The starting design is a 70-residue minibinder that lays its second and third helices, followed by a tail, against a bacterial gamma-glutamylcyclotransferase AIG2-like domain-containing protein. Nothing here was measured in a lab: both the structures and the effects on binding are computed.

Target sequence: MIAAVEEVADQSLFSYGTLQDPSVQIATFGRLLTGQRDALAGWRIATVQIRDPDVLATSGMAEHLALVPDAEAPAVHGAVFLLTRAELAAADVYESEHYRREWIRLVSGRHAWVYVKA

Starting design: MTKEERIERRFQELLAEIEREGMTLPEAFAAMGHLIEEMEFTPAELRRYKRLFMRELRKRGYNVPDRPIH

Folding the sequences together gives this model.
């Protein structure tokens, strides 16, 4: 029996989406997350078509939001959450292969992991 | 045993434990996260096993979200 080992929550992850909702935090990680508001410059939210073989109803295509580079875009507002390393790895399982994590300096001057379009 | 064979064994053990322990979805994902970290998955291994993991959880009746949470 292997429950997740309690670890230090020292991994910063920026979210502009539903992870900000406490109910999503509980459903995803089983706990409320410690968060602080922040913003991301140099990127914009775009709608992208992502091939997902598990989405049968639309020929394997689904529309998803993704961050794409855009130096002139207004800042994307969100929050930075603290995760353990195992929780961050689990977040990678949740995210499709069409996203990648990048370590980005936020408007506050803090750095955080940000999922962007791969 | 190759790394690939060790990962596969550990993955099957994880799936069995999830069923035996009646893990919640967050518990199952945390355990998978620990496996990924412990075995130092490459990007290719992560892509393969994340798809397998999601499929196996759905087969077992978990309501696994089909949308990103970022």
């Amino acid at each position: 029996m292997i429950a997740a080992v309690e670890e230090v929550a020292d991994q910063s992850l920026f979210s502009y989406g539903t992870l900000q909702d406490p109910s999503v935090q509980i459903a995803t990680f089983g706990r409320l997350l410690t968060g602080q508001r922040d913003a991301l410059a140099g990127w914009r939210i775009a709608t992208v078509q992502i091939r997902d073989p598990d989405v049968l109803a639309t020929s394997g295509m689904a529309e998803h939001l993704a961050l794409v580079p855009d130096a002139e875009a207004p800042a994307v507002h969100g929050a930075v959450f603290l995760l353990t390393r195992a929780e961050l790895a689990a977040a990678d399982v949740y995210e499709s292969e069409h996203y990648r994590r990048e370590w980005i300096r936020l408007v506050s001057g803090r750095h955080a992991w940000v999922y962007v379009k791969a | 045993m190759t790394k690939e064979e060790r990962i596969e064994r550990r993955f099957q053990e994880l799936l069995a434990e999830i069923e035996r322990e009646g893990m919640t979805l967050p518990e199952a994902f945390a355990a998978m996260g620990h496996l990924i970290e412990e075995m130092e998955f490459t990007p290719a291994e992560l892509r393969r096993y994340k798809r397998l993991f999601m499929r196996e959880l759905r087969k077992r009746g978990y309501n696994v979200p089909d949308r990103p949470i970022h």

The binder's Phe29, Ile36, Leu46 and Phe53 line a target helix running from Arg85 to Tyr94, with polar contacts from Glu37 at one end and Lys50 at the other. In the tail, Ile69 and His70 hydrogen-bond to the target's backbone between Ser15 and Leu19. Each mutant is made from, and compared with, the best design so far, called the template.

Combining p.Ala31Lys with p.Glu37Gly gives a predicted loss. Binder Ala31 has no steady partner, whereas Glu37 forms a salt bridge with target Arg85 and rests on Ala89. Glycine would remove that bridge and could loosen the helix, but the mutant cannot be placed reliably, and either swap may contribute.

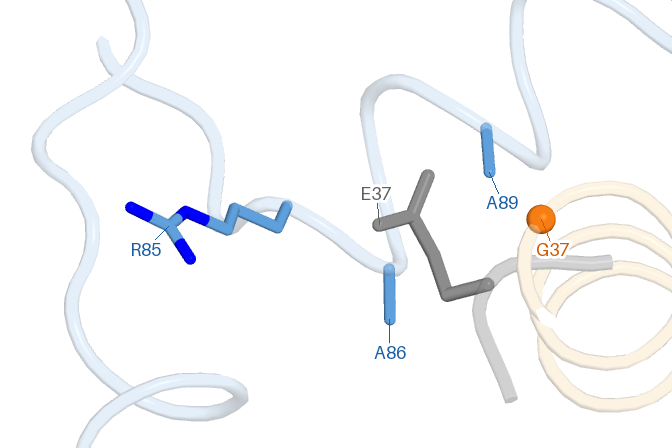
The p.Glu37Gly swap, with the old side chain in gray, the new in orange, and target Arg85, Ala86 and Ala89 in blue. Throughout, dashed lines are the polar contacts of just the one model drawn; the description keeps to bonds found in a majority of the models.

The pair p.Glu17Leu and p.Met32Gln brings a large predicted loss. Binder Glu17, in the first helix, has no lasting target contact, and Met32 only grazes target Val93. These contacts do not explain the result, and the mutant's position is uncertain.

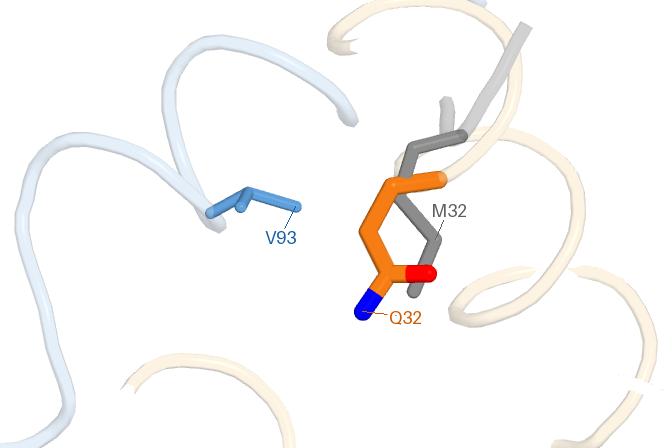
The p.Met32Gln swap beside target Val93.

With p.His34Asp, predicted binding is about unchanged. The histidine, on the second helix, leans on target Ala86. Aspartate gives this up, while binder Phe29 picks up target Ala90, so the histidine's contact looks dispensable. The template stays.

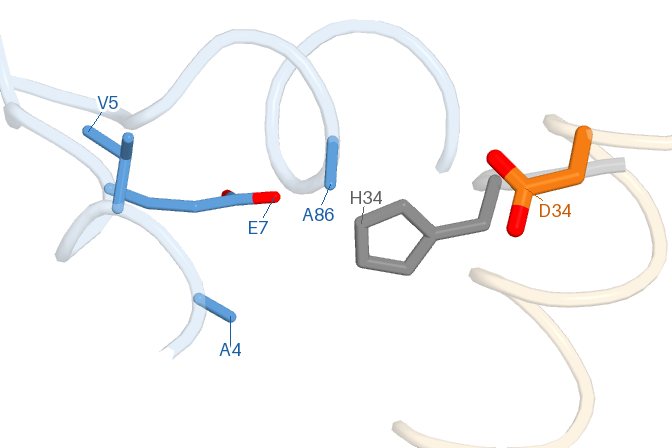
The p.His34Asp swap with target Ala4, Val5, Glu7 and Ala86.

Making p.Leu25Phe and p.Ile36Glu together produces a large predicted loss. In the template, Leu25 brushes target Tyr94 and Ile36 covers target Ala89. A carboxylate probably suits alanine's methyl group poorly, though no dependable complex emerges and neither swap is tested alone.

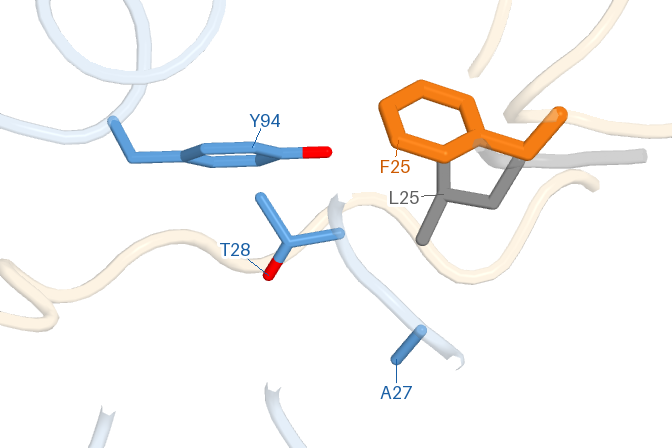
The p.Leu25Phe swap near target Ala27, Thr28 and Tyr94.

For p.Lys50Glu, the result is a predicted loss. This third-helix lysine lies against target Val93 and hydrogen-bonds to the backbone of Asp92 and Glu95. The mutant's placement is unresolved, but a helix end exposes carbonyl oxygens, which should favor a positive hydrogen-bond donor over glutamate.

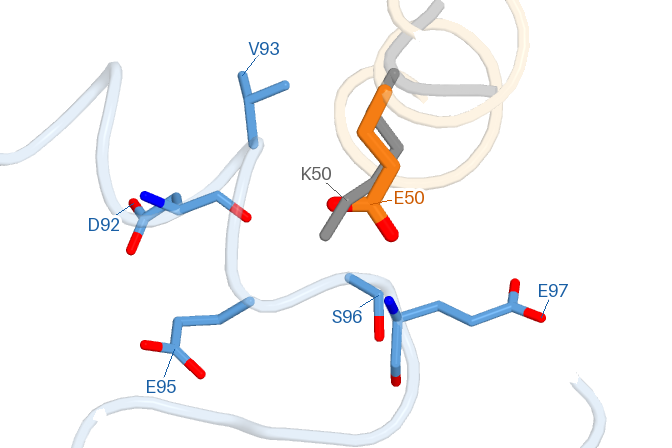
The p.Lys50Glu swap with target Asp92, Val93, Glu95 and Glu97.

The swap p.Glu21Leu is roughly neutral in the prediction and is not kept. Neither side chain makes steady contact with the target from this spot on the first helix, which may be why the change matters little.

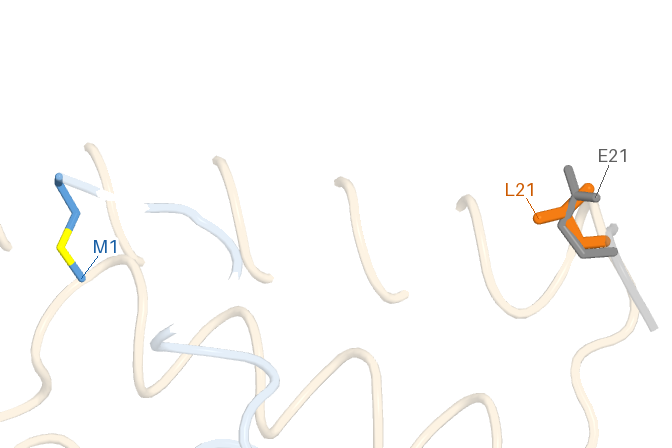
The p.Glu21Leu swap and target Met1.

Introducing p.Phe29Asp leads to a predicted loss. The binder's ring sits against target Val93 and Tyr94, and the mutant has no well-defined binding position. A short, charged side chain is presumably a poor cover for this hydrophobic patch.

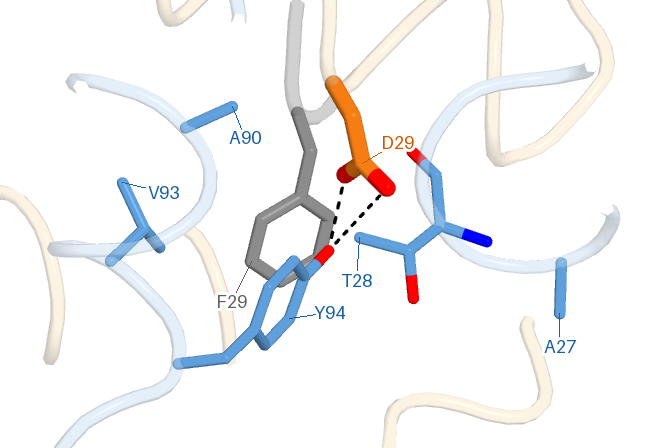
The p.Phe29Asp swap among target Thr28, Ala90, Val93 and Tyr94.

At the same position, p.Phe29Trp comes out as a predicted loss. Tryptophan could offer target Val93 and Tyr94 an aromatic face, yet no convincing arrangement results. Taken with aspartate, this suggests that the site needs phenylalanine's size and shape as well as its hydrophobicity.

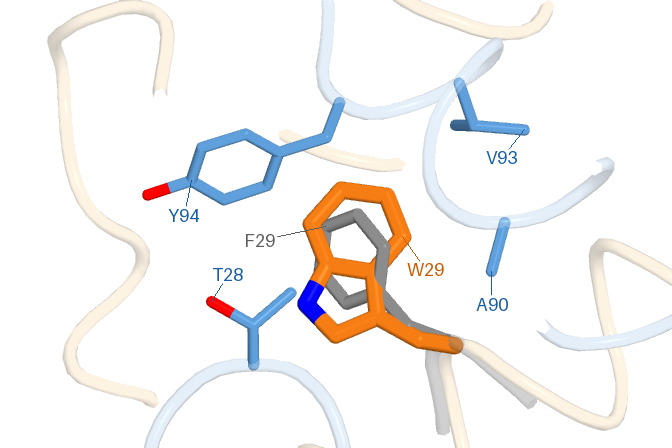
The p.Phe29Trp swap among target Thr28, Ala90, Val93 and Tyr94.

Together, p.Pro26Leu and p.His70Leu yield a predicted loss. Binder Pro26 touches target Phe29 and Gly30. His70 nestles among target Tyr16, Tyr99 and Tyr115, its side chain hydrogen-bonding to Tyr16, Glu95 and the Leu65 backbone. Leucine cannot make those bonds, a plausible cause, but the new contacts are uncertain and the proline swap may share the blame.

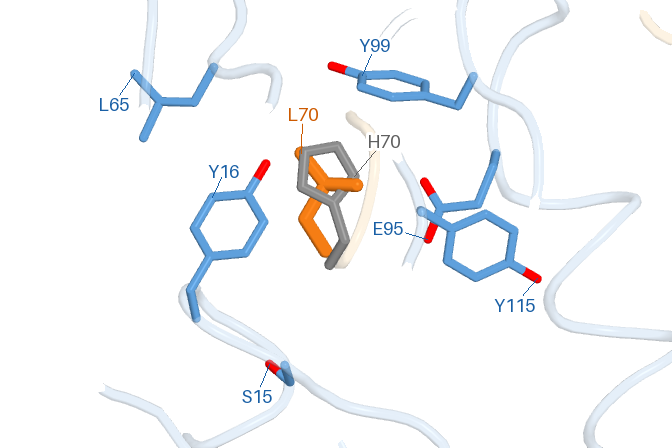
The p.His70Leu swap with target Tyr16, Leu65, Glu95, Tyr99 and Tyr115.

The p.Ile36Trp mutant shows a predicted loss. Isoleucine fits against target Ala89, where a bulky indole may hold the helices apart, although the mutant cannot be confidently positioned. A preference for a modest nonpolar side chain would also fit the earlier mutant carrying glutamate here.

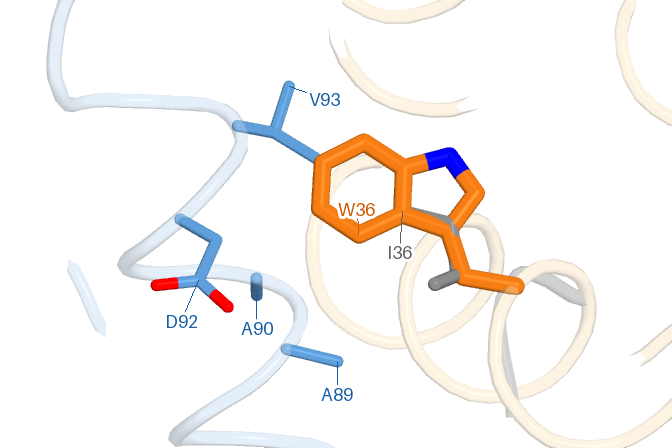
The p.Ile36Trp mutant laid onto the template's pose, with target Ala89, Ala90, Asp92 and Val93.

Combining p.Met54Lys with p.Arg67Phe gives a predicted gain, and both enter the template. Binder Met54 only skims target Val93, whereas lysine hydrogen-bonds to the backbone of Val93 and Tyr94 and lies along Tyr94. In the tail, Arg67's faint contact with target His64 gives way to phenylalanine resting on target Val24. The benefit could come from capping the target helix, from added hydrophobic contact, or from both.

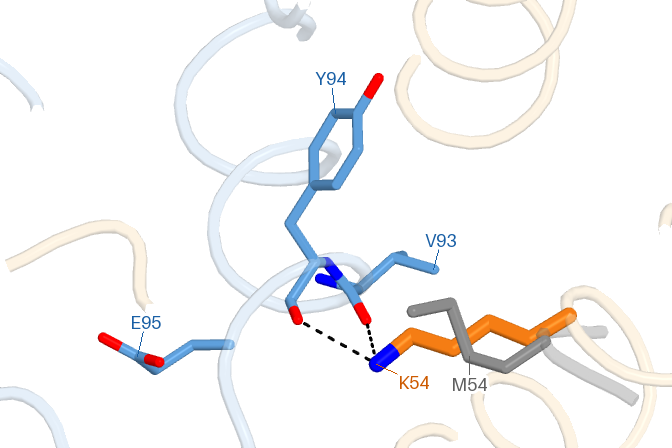
The p.Met54Lys swap beside target Val93, Tyr94 and Glu95.

With p.Ile69Val, predicted binding holds about level, so isoleucine stays. Valine keeps the contacts with target Ala91, Tyr94 and Glu95, and adds packing against target Leu19 and Phe29. The backbone bond to Leu19 disappears, as does the one from binder His70's backbone to Glu95, so the changes may cancel.

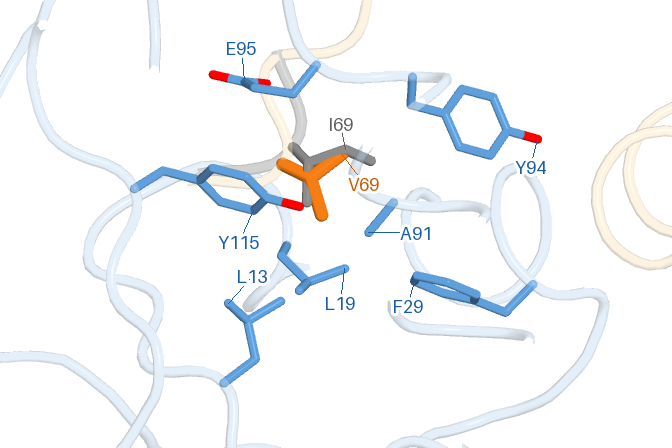
The p.Ile69Val swap with target Leu19, Phe29, Ala91, Tyr94 and Glu95.

The mutant carrying p.Pro26Thr and p.Ile69Ser shows a large predicted loss. Threonine still touches target Phe29, trading the Gly30 contact for a hydrogen bond to the Ala27 backbone. Serine makes backbone bonds with target Thr18 and Leu19 but lacks isoleucine's contacts with Ala91, Tyr94 and Glu95. The new bonds may not repay the lost nonpolar packing, though the two swaps cannot be separated.

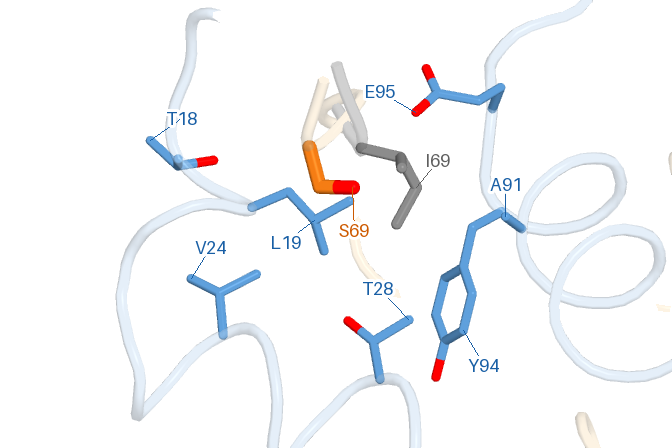
The p.Ile69Ser swap with target Thr18, Leu19, Ala91, Tyr94 and Glu95.

Pairing p.Gly33Ala with p.Lys54Tyr results in a large predicted loss. Binder Gly33 lies just within reach of target Ala86, Ala89 and Ala90, where even a methyl group might crowd the helices. Tyrosine, meanwhile, is unlikely to reproduce lysine's bonds to the backbone of target Val93 and Tyr94. Without a trustworthy model of the complex, both explanations stay open.

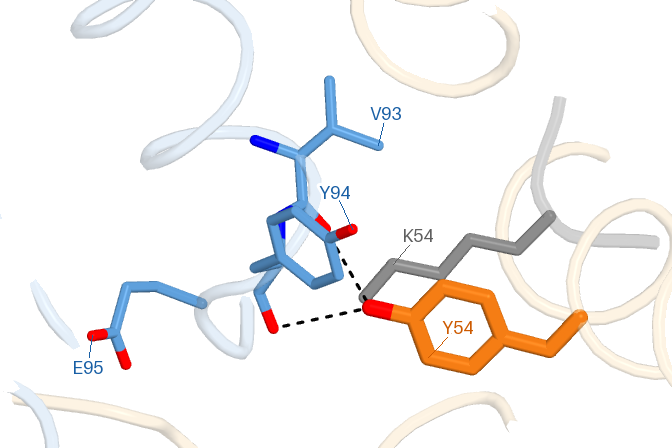
The p.Lys54Tyr swap beside target Val93, Tyr94 and Glu95.

On its own, p.Leu46Tyr causes a large predicted loss. Like leucine, tyrosine rests against target Asp92, and it adds a hydrogen bond to that residue's backbone. However, binder Ile36 loses its packing on target Ala89, as does Glu37 on target Arg85, while binder Arg51 reaches target Pro53. The larger ring seems to shift the binder at the second helix's expense.

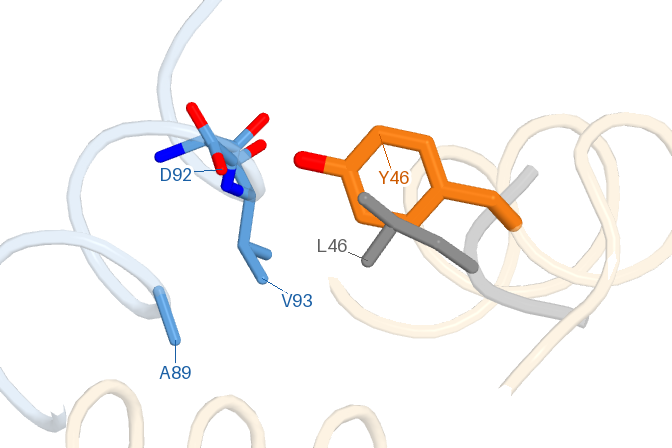
The p.Leu46Tyr swap near target Ala89, Asp92 and Val93.

The swap p.His34Glu makes little predicted difference and is left out. Histidine hardly reaches target Ala86 in this template. Glutamate sits near the similarly charged target Glu7, while binder Pro26 adds a contact with target Thr28. As with aspartate, the position appears tolerant.

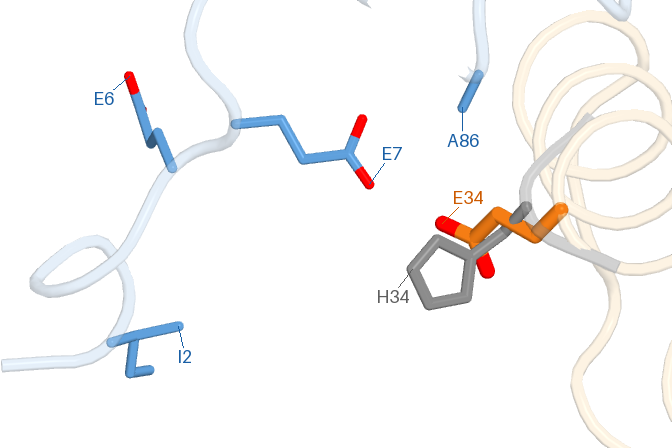
The p.His34Glu swap with target Ile2, Glu6, Glu7 and Ala86.

For p.Pro26Arg, the outcome is a predicted gain, and the swap is carried forward. Arginine retains proline's contacts with target Phe29 and Gly30 and extends to Thr28. Elsewhere, binder Lys50 meets target Glu97 and binder Phe53 meets target Val93, although binder Asp66 nears the negative target Asp52. Longer reach and slightly better seating may explain the gain. Leucine and threonine at this position came with other swaps, so they offer no clean comparison.

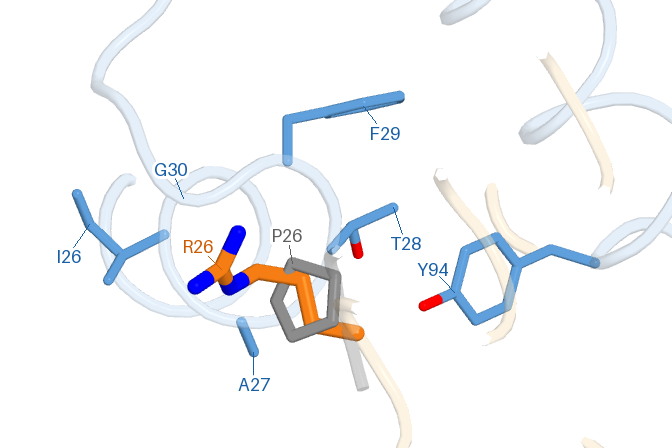
The p.Pro26Arg swap beside target Ala27, Thr28, Phe29 and Gly30.

The p.Glu37Val mutant delivers a predicted gain and becomes the template. Valine gives up the salt bridge to target Arg85 but still packs against Arg85 and Ala86, and now against Glu6 too. Binder Ile69 loses a contact with target Phe29. An exposed salt bridge often contributes little, and a compact nonpolar group may sit more comfortably beside acidic Glu6. Glycine, tried earlier in a pair, would offer no such packing.

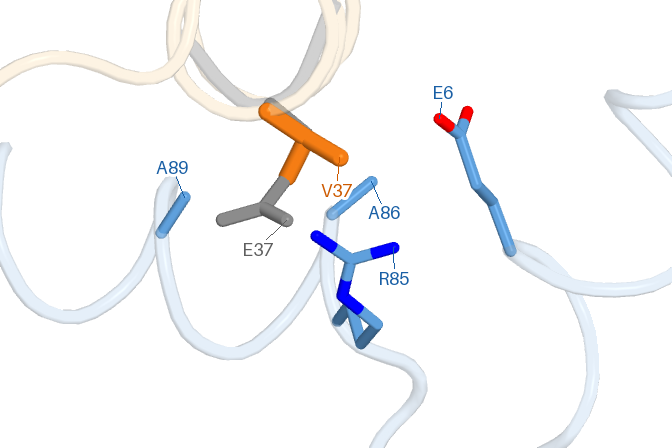
The p.Glu37Val swap with target Glu6, Arg85, Ala86 and Ala89.

The best design of the series carries p.Pro26Arg, p.Glu37Val, p.Met54Lys and p.Arg67Phe. It shows a large predicted gain over the start, with a confidently modelled interface.

Final design: MTKEERIERRFQELLAEIEREGMTLREAFAAMGHLIVEMEFTPAELRRYKRLFKRELRKRGYNVPDFPIH

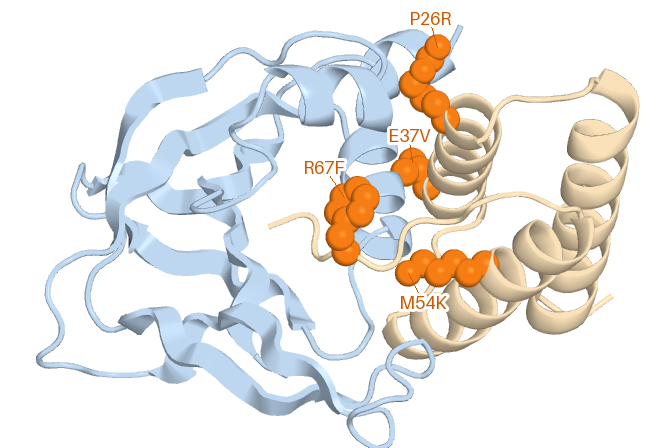
The whole final complex, with the target in pale blue, the binder in pale orange and side chains that differ from the start as orange spheres.

Against this target, the predictions favor closely fitted nonpolar side chains along the Arg85 to Tyr94 helix: binder Phe29 on Val93 and Tyr94, Ile36 on Ala89, Val37 on Arg85 and Ala86, and Leu46 on Asp92. Where that helix ends, they favor positive hydrogen-bond donors, namely binder Lys50 and probably Lys54, whose gain cannot be separated from that of Phe67. Arginine suits binder position 26, against target Thr28 to Gly30. The tail appears to want isoleucine or valine at 69 and histidine at 70, though the evidence against alternatives comes from paired swaps.

Binder positions 21 and 34 tolerate the changes tried. The predictions argue against acids at 29 and 50, and against larger aromatics at 29, 36 and 46, even when the new ring brings an extra hydrogen bond.